# Reading an antibody interface with ribosomal protein uL30

Target, large ribosomal subunit protein uL30 from Micrococcus luteus: MFESTRKNIQPSDATLVITQTRGVTGSKQNHRDTLRSLGLKRIGHQVTRKADAVTVGMVNTVPHLVSVEEVNNG

Starting antibody Fv: VH: QVQLVQSGAEVKKPGASVKVSCKAFGYTFTEYLIHWVRQAPGQGLEWVGWIVAGTGVTRYAQKFQGRVTMTRDTSISTAYMELSRLRSDDTAVYYCARRPTTPYVPMDSWGQGTMVTVSS VL: DIQMTQSPSSVSASVGDRVTIACQASQYIEDYLNWYQQRPGKAPQLLIYAASTLFSGVPSRFSGSGSGTDFTLTINSLQPEDFATYYCQQEGELPFTFGGGTKLEIK

Folding the sequences together gives this model.
Amino acid sequence: MFESTRKNIQPSDATLVITQTRGVTGSKQNHRDTLRSLGLKRIGHQVTRKADAVTVGMVNTVPHLVSVEEVNNG
Amino acid sequence: QVQLVQSGAEVKKPGASVKVSCKAFGYTFTEYLIHWVRQAPGQGLEWVGWIVAGTGVTRYAQKFQGRVTMTRDTSISTAYMELSRLRSDDTAVYYCARRPTTPYVPMDSWGQGTMVTVSS
Amino acid sequence: DIQMTQSPSSVSASVGDRVTIACQASQYIEDYLNWYQQRPGKAPQLLIYAASTLFSGVPSRFSGSGSGTDFTLTINSLQPEDFATYYCQQEGELPFTFGGGTKLEIK
Repeated sequence: MFESTRKNIQPSDATLVITQTRGVTGSKQNHRDTLRSLGLKRIGHQVTRKADAVTVGMVNTVPHLVSVEEVNNG
Repeated sequence: QVQLVQSGAEVKKPGASVKVSCKAFGYTFTEYLIHWVRQAPGQGLEWVGWIVAGTGVTRYAQKFQGRVTMTRDTSISTAYMELSRLRSDDTAVYYCARRPTTPYVPMDSWGQGTMVTVSS
Repeated sequence: DIQMTQSPSSVSASVGDRVTIACQASQYIEDYLNWYQQRPGKAPQLLIYAASTLFSGVPSRFSGSGSGTDFTLTINSLQPEDFATYYCQQEGELPFTFGGGTKLEIK
């Protein structure tokens, strides 16, 4: 199974819809902790967060484990 | 009590489109995803895609990309699936099912299904 | 896409029997495996998630086991209402995929 690395996200006023697409098996401890901090526990679960610096940092730490949709106001 | 109520059966000709609705009751619609799953007569289950009810963001199985559109109207707590350029192998029962966005709640409610028949 | 292979495709058994249904994933999916029951003419219903966790309200005669690629649904002391088709479903990656189903017939 190949997983392409997505482009890094920058902090903004956007809303992020973050979906877990891979399990944590074989992942480094910091990647597992990052998913936990995002509130992601199962493949296919989603959280919705503001694209603040903390959230963006978390998402960019695990680009191979999540997919992200930016939802803008306009 | 949680309930998903789908629109009635449809009969369509090849090349037409169909739009199936799924109205949610008894929970906060915008806190869930709505999945669409189909089942051809006498066959197994096939995932079509999902929509995030709160944002309208979608993901489709590649097989349906370009032919399926999922939408929702949050004011009436209703999700929709539209499938275009119908062909006979699209004949199936189409189910909606909710999935919570929180990690502690499993996917637990399905609509009753909508039979879509495509015949010439 | 992850392929899910179920066996057997059908089984006939008597009330009170123990029935075992197997499901194999084409890729490692840890324990992200669900089991559904579908009675004739009805929507599927969740039985088990995370390979072994019983969904609320499901009788304790149902159990799930396995991890990685090989999974099993077991029904102890089969009841007449267990006549249905059973599907496994993986949540390891999108698109979600289902096994081909196992039709359980009560003699």

The site on the target combines strand residues (Phe2, Val17, Thr19, Gly44, His45, Gln46, Thr48, Ser67 and Glu69), loop residues (Thr21, Gly23, Val24, Thr25, Lys41, Arg42 and Ile43) and the helix residue Arg32. All structures and binding outcomes here come from computation rather than measurement.

Each step mutates the reference, meaning the best design so far, and is compared with it. Numbering is sequential along each chain.

## Step 1: Heavy-chain T101E and light-chain A50Y

With T101E in CDR-H3 and A50Y in CDR-L2, predicted affinity falls. One adds charge and the other bulk, but neither this variant nor the start can be placed reliably on the target, so contacts offer no explanation. The start remains the reference.

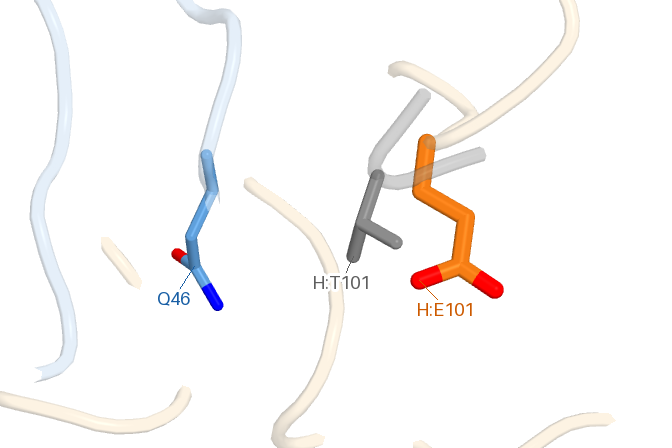
Heavy-chain T101E near target Gln46, with the old side chain gray, the new one orange and the target blue. Throughout, dashed lines are the polar contacts of just the one model drawn; the text follows the consensus of the predictions, so the two can differ.

## Step 2: Heavy-chain G54F

Predicted affinity rises with G54F in CDR-H2, and this variant becomes the reference. The antibody now adopts a well-defined pose, with the ring against target Val17 and Val71. Covering these hydrophobic residues, which glycine has no side chain to do, plausibly anchors the loop.

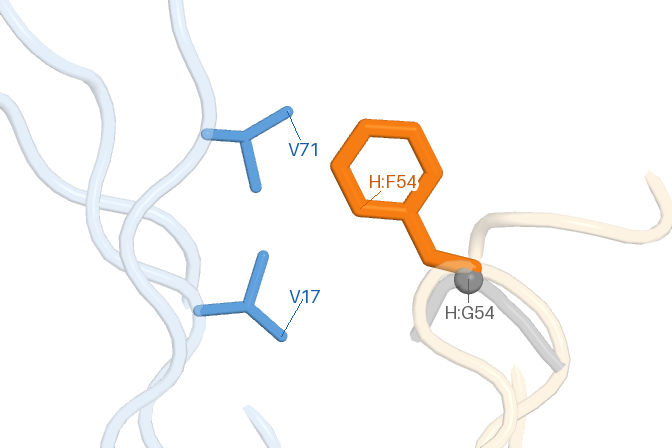
Heavy-chain G54F beside target Val17 and Val71, with the old binder overlaid on the new pose.

## Step 3: Light-chain Y32F

Y32F in CDR-L1 leaves predicted affinity about level and is not kept. Either ring rests against target Val24 and Arg42, suggesting that the hydroxyl adds little in this background.

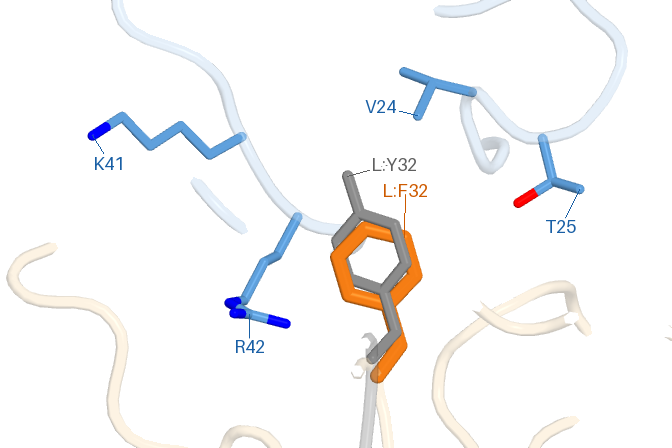
Light-chain Y32F among target Val24, Thr25, Lys41 and Arg42.

## Step 4: Heavy-chain V52S

After V52S in CDR-H2, predicted affinity hardly moves, and the reference stands. Valine only grazes target Val17, Thr19 and Gln46, whereas serine hydrogen-bonds to Gln46. Lost contacts with target Thr21 and Val71 may offset that bond.

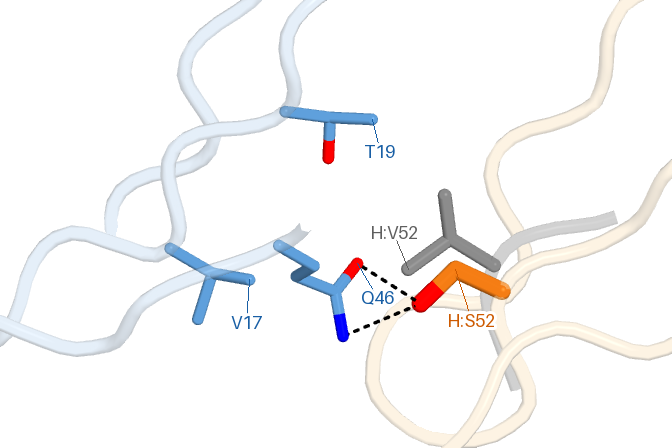
Heavy-chain V52S facing target Val17, Thr19 and Gln46.

## Step 5: Light-chain E30D

Predicted affinity falls with E30D in CDR-L1. Glutamate hydrogen-bonds to target Thr25 and forms a salt bridge with target Arg32, while aspartate makes no lasting contact. The charge is the same, so the missing methylene probably costs the necessary reach. Glutamate stays.

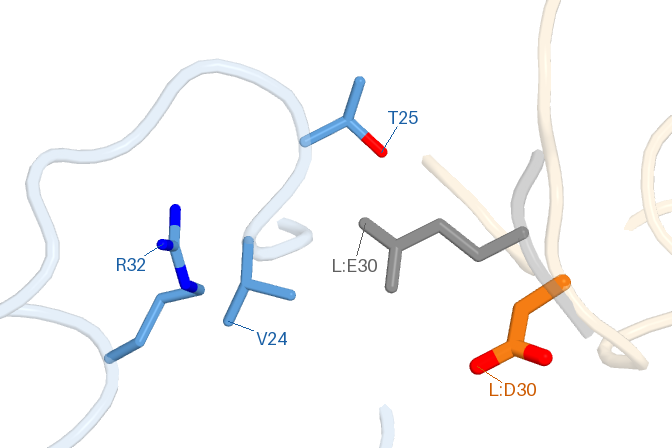
Light-chain E30D near target Val24, Thr25 and Arg32.

## Step 6: Heavy-chain V52N

V52N brings a fall in predicted affinity and is dropped. Asparagine replaces valine's faint contacts with hydrogen bonds to target Thr19 and Gln46. However, heavy-chain Leu33 loses its packing against Gln46, as does light-chain Tyr32 against target Arg42. The new bonds may not repay the cost of accommodating and desolvating an amide.

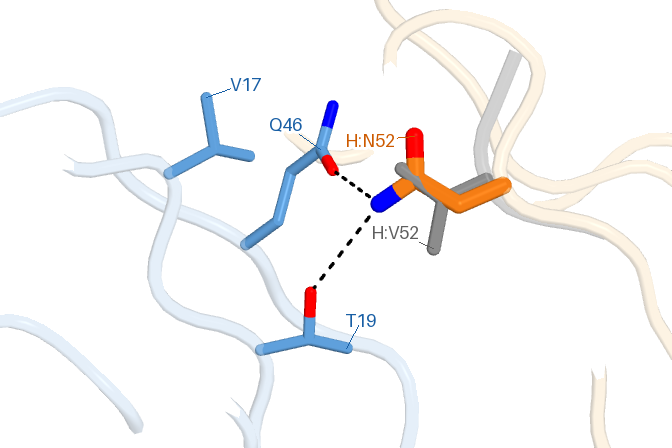
Heavy-chain V52N facing target Val17, Thr19 and Gln46.

## Step 7: Light-chain E91D

With E91D in CDR-L3, predicted affinity falls, so glutamate is retained. Aspartate preserves the salt bridge to target Arg42 but loses the packing against it. The pose shifts, and heavy-chain Trp50 leaves target Ile43 and Gly44. Perhaps the shorter acid keeps its partner at the expense of the surrounding fit.

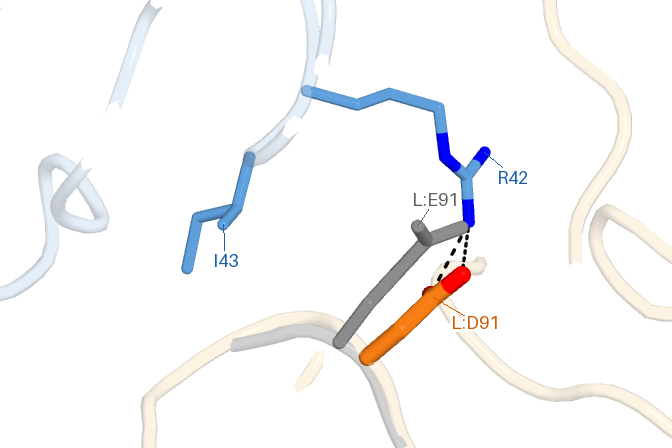
Light-chain E91D beside target Arg42 and Ile43.

## Step 8: Heavy-chain P103Q

Predicted affinity probably falls with P103Q in CDR-H3, which is set aside. Proline lies against target His45, whereas glutamine makes a backbone hydrogen bond to it. Contacts elsewhere are both gained and lost, leaving no clear cause.

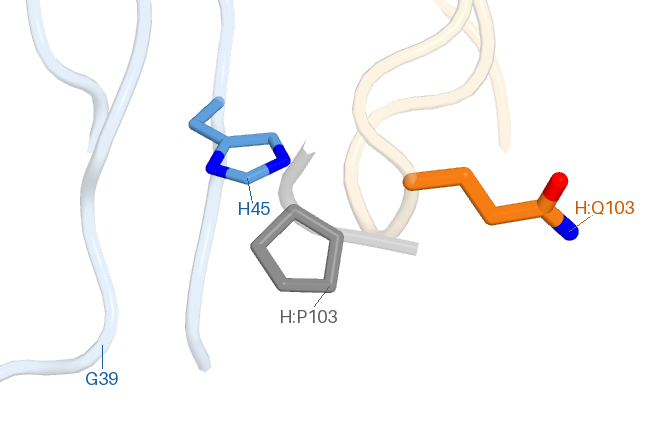
Heavy-chain P103Q near target Gly39 and His45.

## Step 9: Heavy-chain P103N

P103N makes little difference to predicted affinity and is not adopted. Asparagine also trades proline's packing for a backbone hydrogen bond to target His45, so that exchange alone seems insufficient to help.

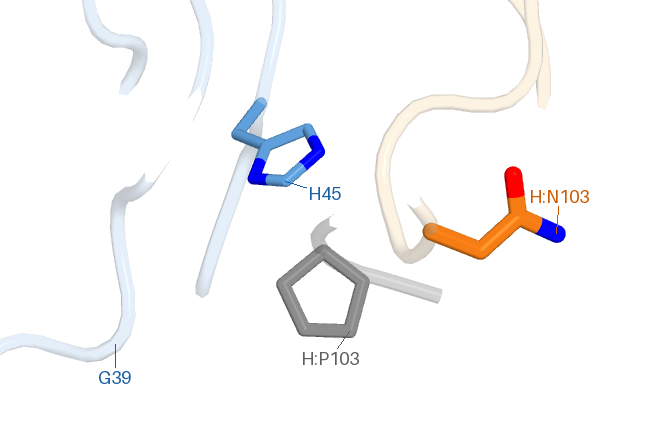
Heavy-chain P103N near target Gly39 and His45.

## Step 10: Heavy-chain Y104D

Predicted affinity holds steady with Y104D in CDR-H3, leaving the reference unchanged. Aspartate retains tyrosine's packing against target Lys41 and its backbone hydrogen bond to target Arg42. It adds a salt bridge to Lys41 and a backbone bond to target His45. An acid suits this basic loop, but stripping water from the charges may cancel the benefit.

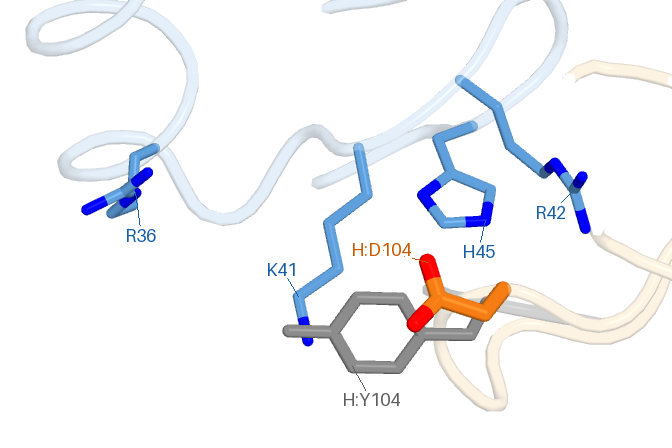
Heavy-chain Y104D among target Arg36, Lys41, Arg42 and His45.

## Step 11: Heavy-chain T101N and Y104D

Together, T101N and Y104D leave predicted affinity much the same, and the pair is not kept. Asp104 again pairs with target Lys41, but Asn101 merely brushes target His45, where threonine makes a backbone hydrogen bond. These changes may balance out.

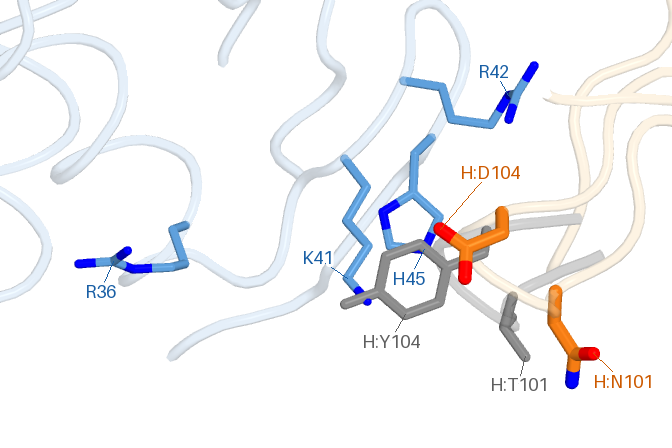
Heavy-chain T101N and Y104D near target Lys41, Arg42 and His45.

## Step 12: Heavy-chain P103L and light-chain Y49Q

Combining P103L with the framework mutation Y49Q gives no clear change in predicted affinity, so the reference holds. Leucine makes less contact with target His45 than proline does, and light-chain position 49 has no persistent target partner with either residue.

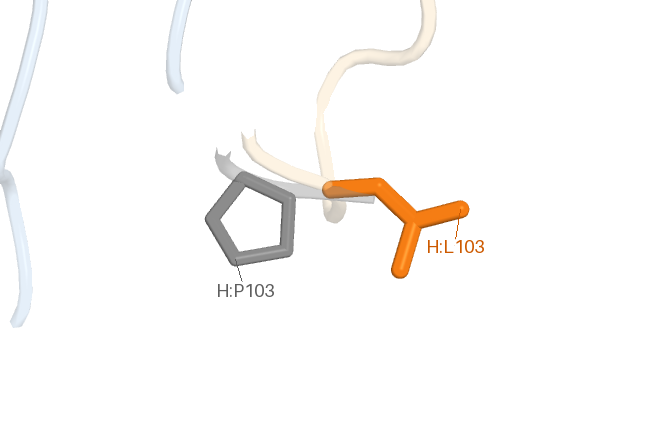
Heavy-chain P103L, with the old binder overlaid on the new pose and no target residue near enough to draw.

## Step 13: Light-chain E30H

Predicted affinity falls sharply with E30H, which is rejected. Glutamate's links to target Thr25 and Arg32 give way to an uncertain pose. Histidine cannot supply the negative charge, so this result and E30D suggest that both charge and reach matter.

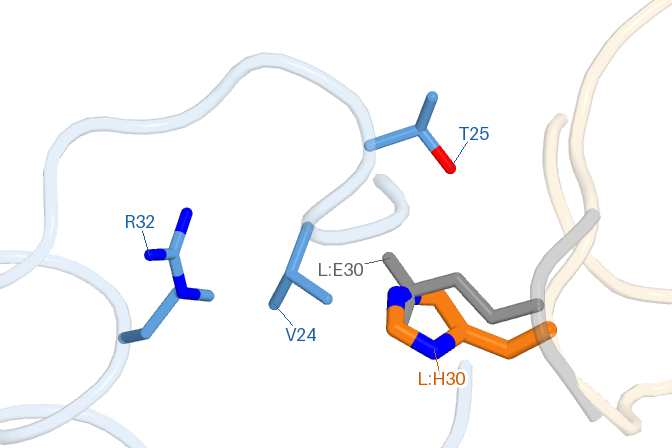
Light-chain E30H near target Val24, Thr25 and Arg32.

## Step 14: Heavy-chain R59Y

R59Y in CDR-H2 makes predicted affinity fall, and arginine stays. Arginine lies against target Phe2 and Thr21 and hydrogen-bonds to the latter, while tyrosine only skims target Met1. The salt bridge from light-chain Glu91 to target Arg42 also disappears. A rigid ring seems a poor substitute for this long, flexible donor.

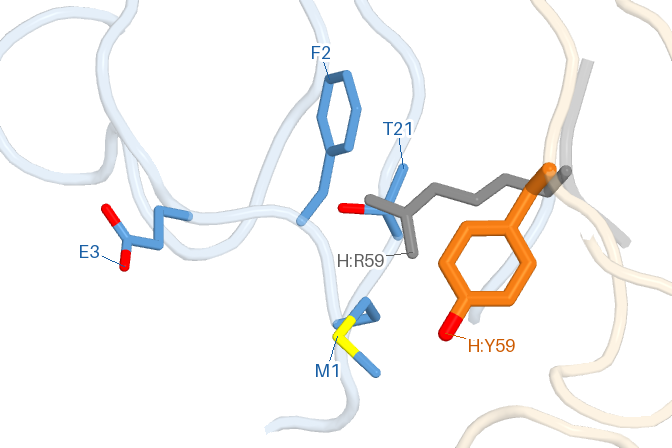
Heavy-chain R59Y beside target Met1, Phe2, Glu3 and Thr21.

## Step 15: Heavy-chain W50L and R59Y

When W50L accompanies R59Y, predicted affinity falls steeply, and neither is kept. In the reference, Trp50 of CDR-H2 spans target Thr21, Ile43 and Gly44, and Arg59 also holds Thr21. The variant has no dependable pose. Since R59Y alone costs less, losing the broad indole probably adds to the damage.

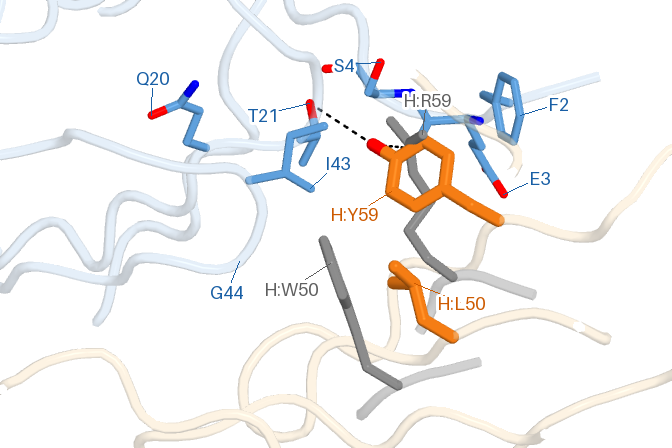
Heavy-chain W50L and R59Y near target Phe2, Thr21, Ile43 and Gly44.

## Step 16: Heavy-chain R99Q and Y104D

Predicted affinity rises slightly with R99Q and Y104D in CDR-H3, and both enter the reference. Arg99 contacts target Gly44 but also presses its positive charge close to target Arg42. Neutral glutamine still rests against Gly44 and hydrogen-bonds to the target Ile43 backbone, while Asp104 pairs with target Lys41. Y104D alone changes little, so relief of repulsion by R99Q may supply the gain, possibly in concert with the new acid.

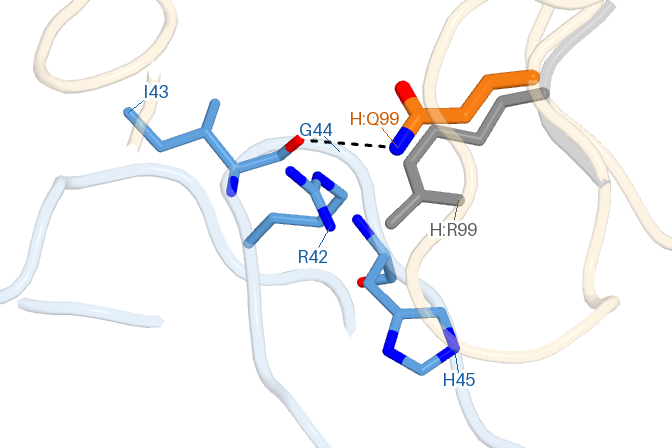
Heavy-chain R99Q beside target Arg42, Ile43, Gly44 and His45.

## Step 17: Light-chain I29N

With I29N in CDR-L1, predicted affinity falls, so isoleucine remains. Both residues scarcely reach target Thr25, yet light-chain Glu30 loses its hydrogen bond to Thr25, and light-chain Tyr32 its bond to the target Lys41 backbone. Isoleucine may support the loop shape that positions these neighbors.

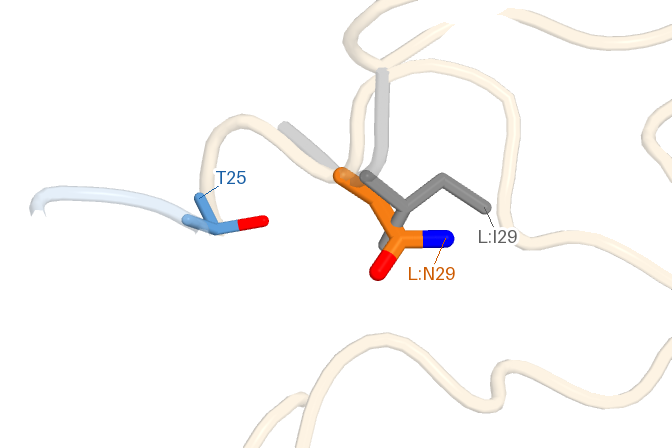
Light-chain I29N near target Thr25.

## Step 18: Heavy-chain V52S and P103S

V52S and P103S together produce a large rise in predicted affinity, and both are carried forward. Ser52 replaces glancing contacts with a hydrogen bond to target Gln46, which heavy-chain Thr55 now also engages. Ser103 makes a backbone hydrogen bond to target His45, whereas proline in the outgoing reference has no stable contact.

Small polar residues may let both loops settle against this strand. Neither mutation can take sole credit: V52S alone is neutral in an earlier background, and P103S is not tested separately.

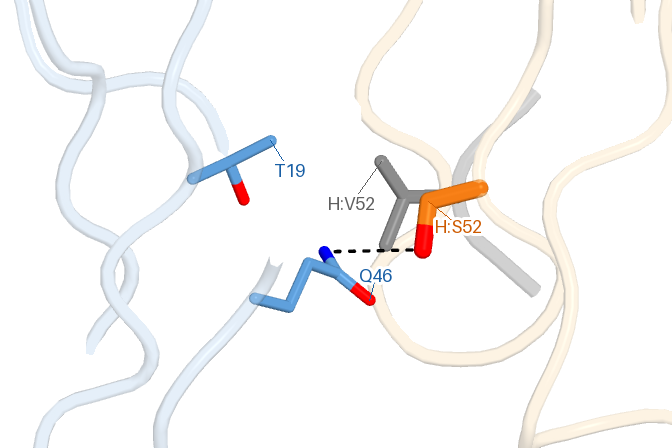
Heavy-chain V52S facing target Thr19 and Gln46.

## Step 19: Heavy-chain V57L

Predicted affinity rises a little with V57L in CDR-H2, which joins the reference. Valine contacts target Glu69, whereas the longer leucine lies across target Thr19 and Ser67, perhaps covering the strands better. Heavy-chain Thr55 switches its hydrogen bond from target Gln46 to Glu69.

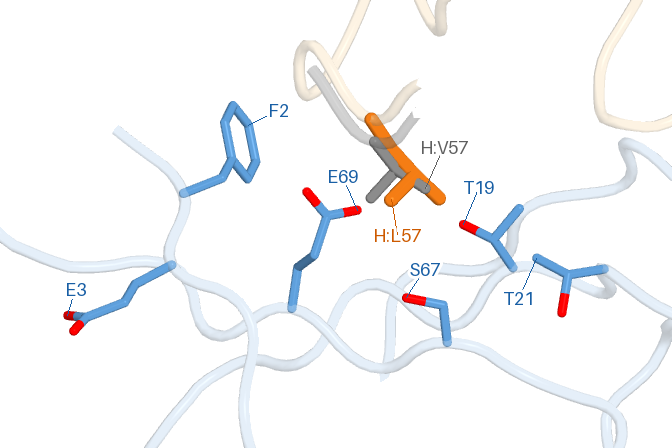
Heavy-chain V57L near target Thr19, Ser67 and Glu69.

## The design with heavy-chain V52S, G54F, V57L, R99Q, P103S and Y104D

Best design of the series: VH: QVQLVQSGAEVKKPGASVKVSCKAFGYTFTEYLIHWVRQAPGQGLEWVGWISAFTGLTRYAQKFQGRVTMTRDTSISTAYMELSRLRSDDTAVYYCARQPTTSDVPMDSWGQGTMVTVSS VL: DIQMTQSPSSVSASVGDRVTIACQASQYIEDYLNWYQQRPGKAPQLLIYAASTLFSGVPSRFSGSGSGTDFTLTINSLQPEDFATYYCQQEGELPFTFGGGTKLEIK

Its predicted affinity is far above that of the start, and its interface is modelled with confidence. The light chain is unchanged.

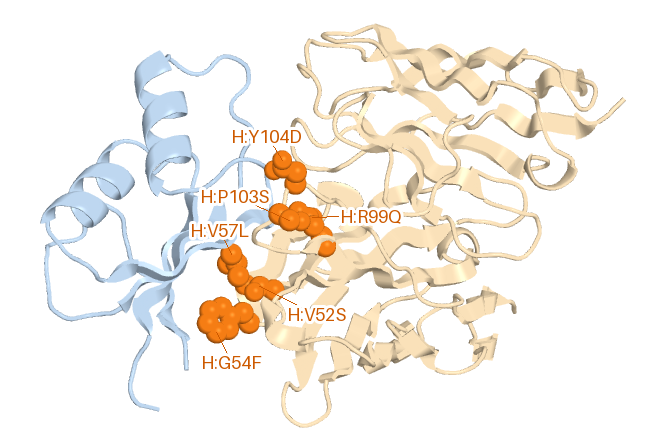
The final complex, with the target pale blue, the binder pale orange and side chains differing from the start as orange spheres.

## What uL30 wants from a binder

The predictions favor well-placed acids facing the target's basic residues. Light-chain Glu30 and Glu91 meet target Arg32 and Arg42 respectively, and both do better than aspartate. Heavy-chain Asp104 pairs with target Lys41 and Arg42, and is favored alongside neutral Gln99.

Along the strands, the predictions favor hydrophobic cover from heavy-chain Phe54, over target Phe2 and Val17, and Leu57, over target Thr19 and Ser67. Serines at heavy-chain positions 52 and 103, taken together, suit target Gln46 and His45. Light-chain position 32 accepts either tyrosine or phenylalanine against target Val24 and Arg42.

They also favor retaining heavy-chain Trp50 and Arg59 and light-chain Ile29. The changes they argue against include shortening the light-chain acids, removing the charge at light-chain position 30, and placing asparagine at heavy-chain position 52. A positive side chain next to target Arg42 is probably best avoided too.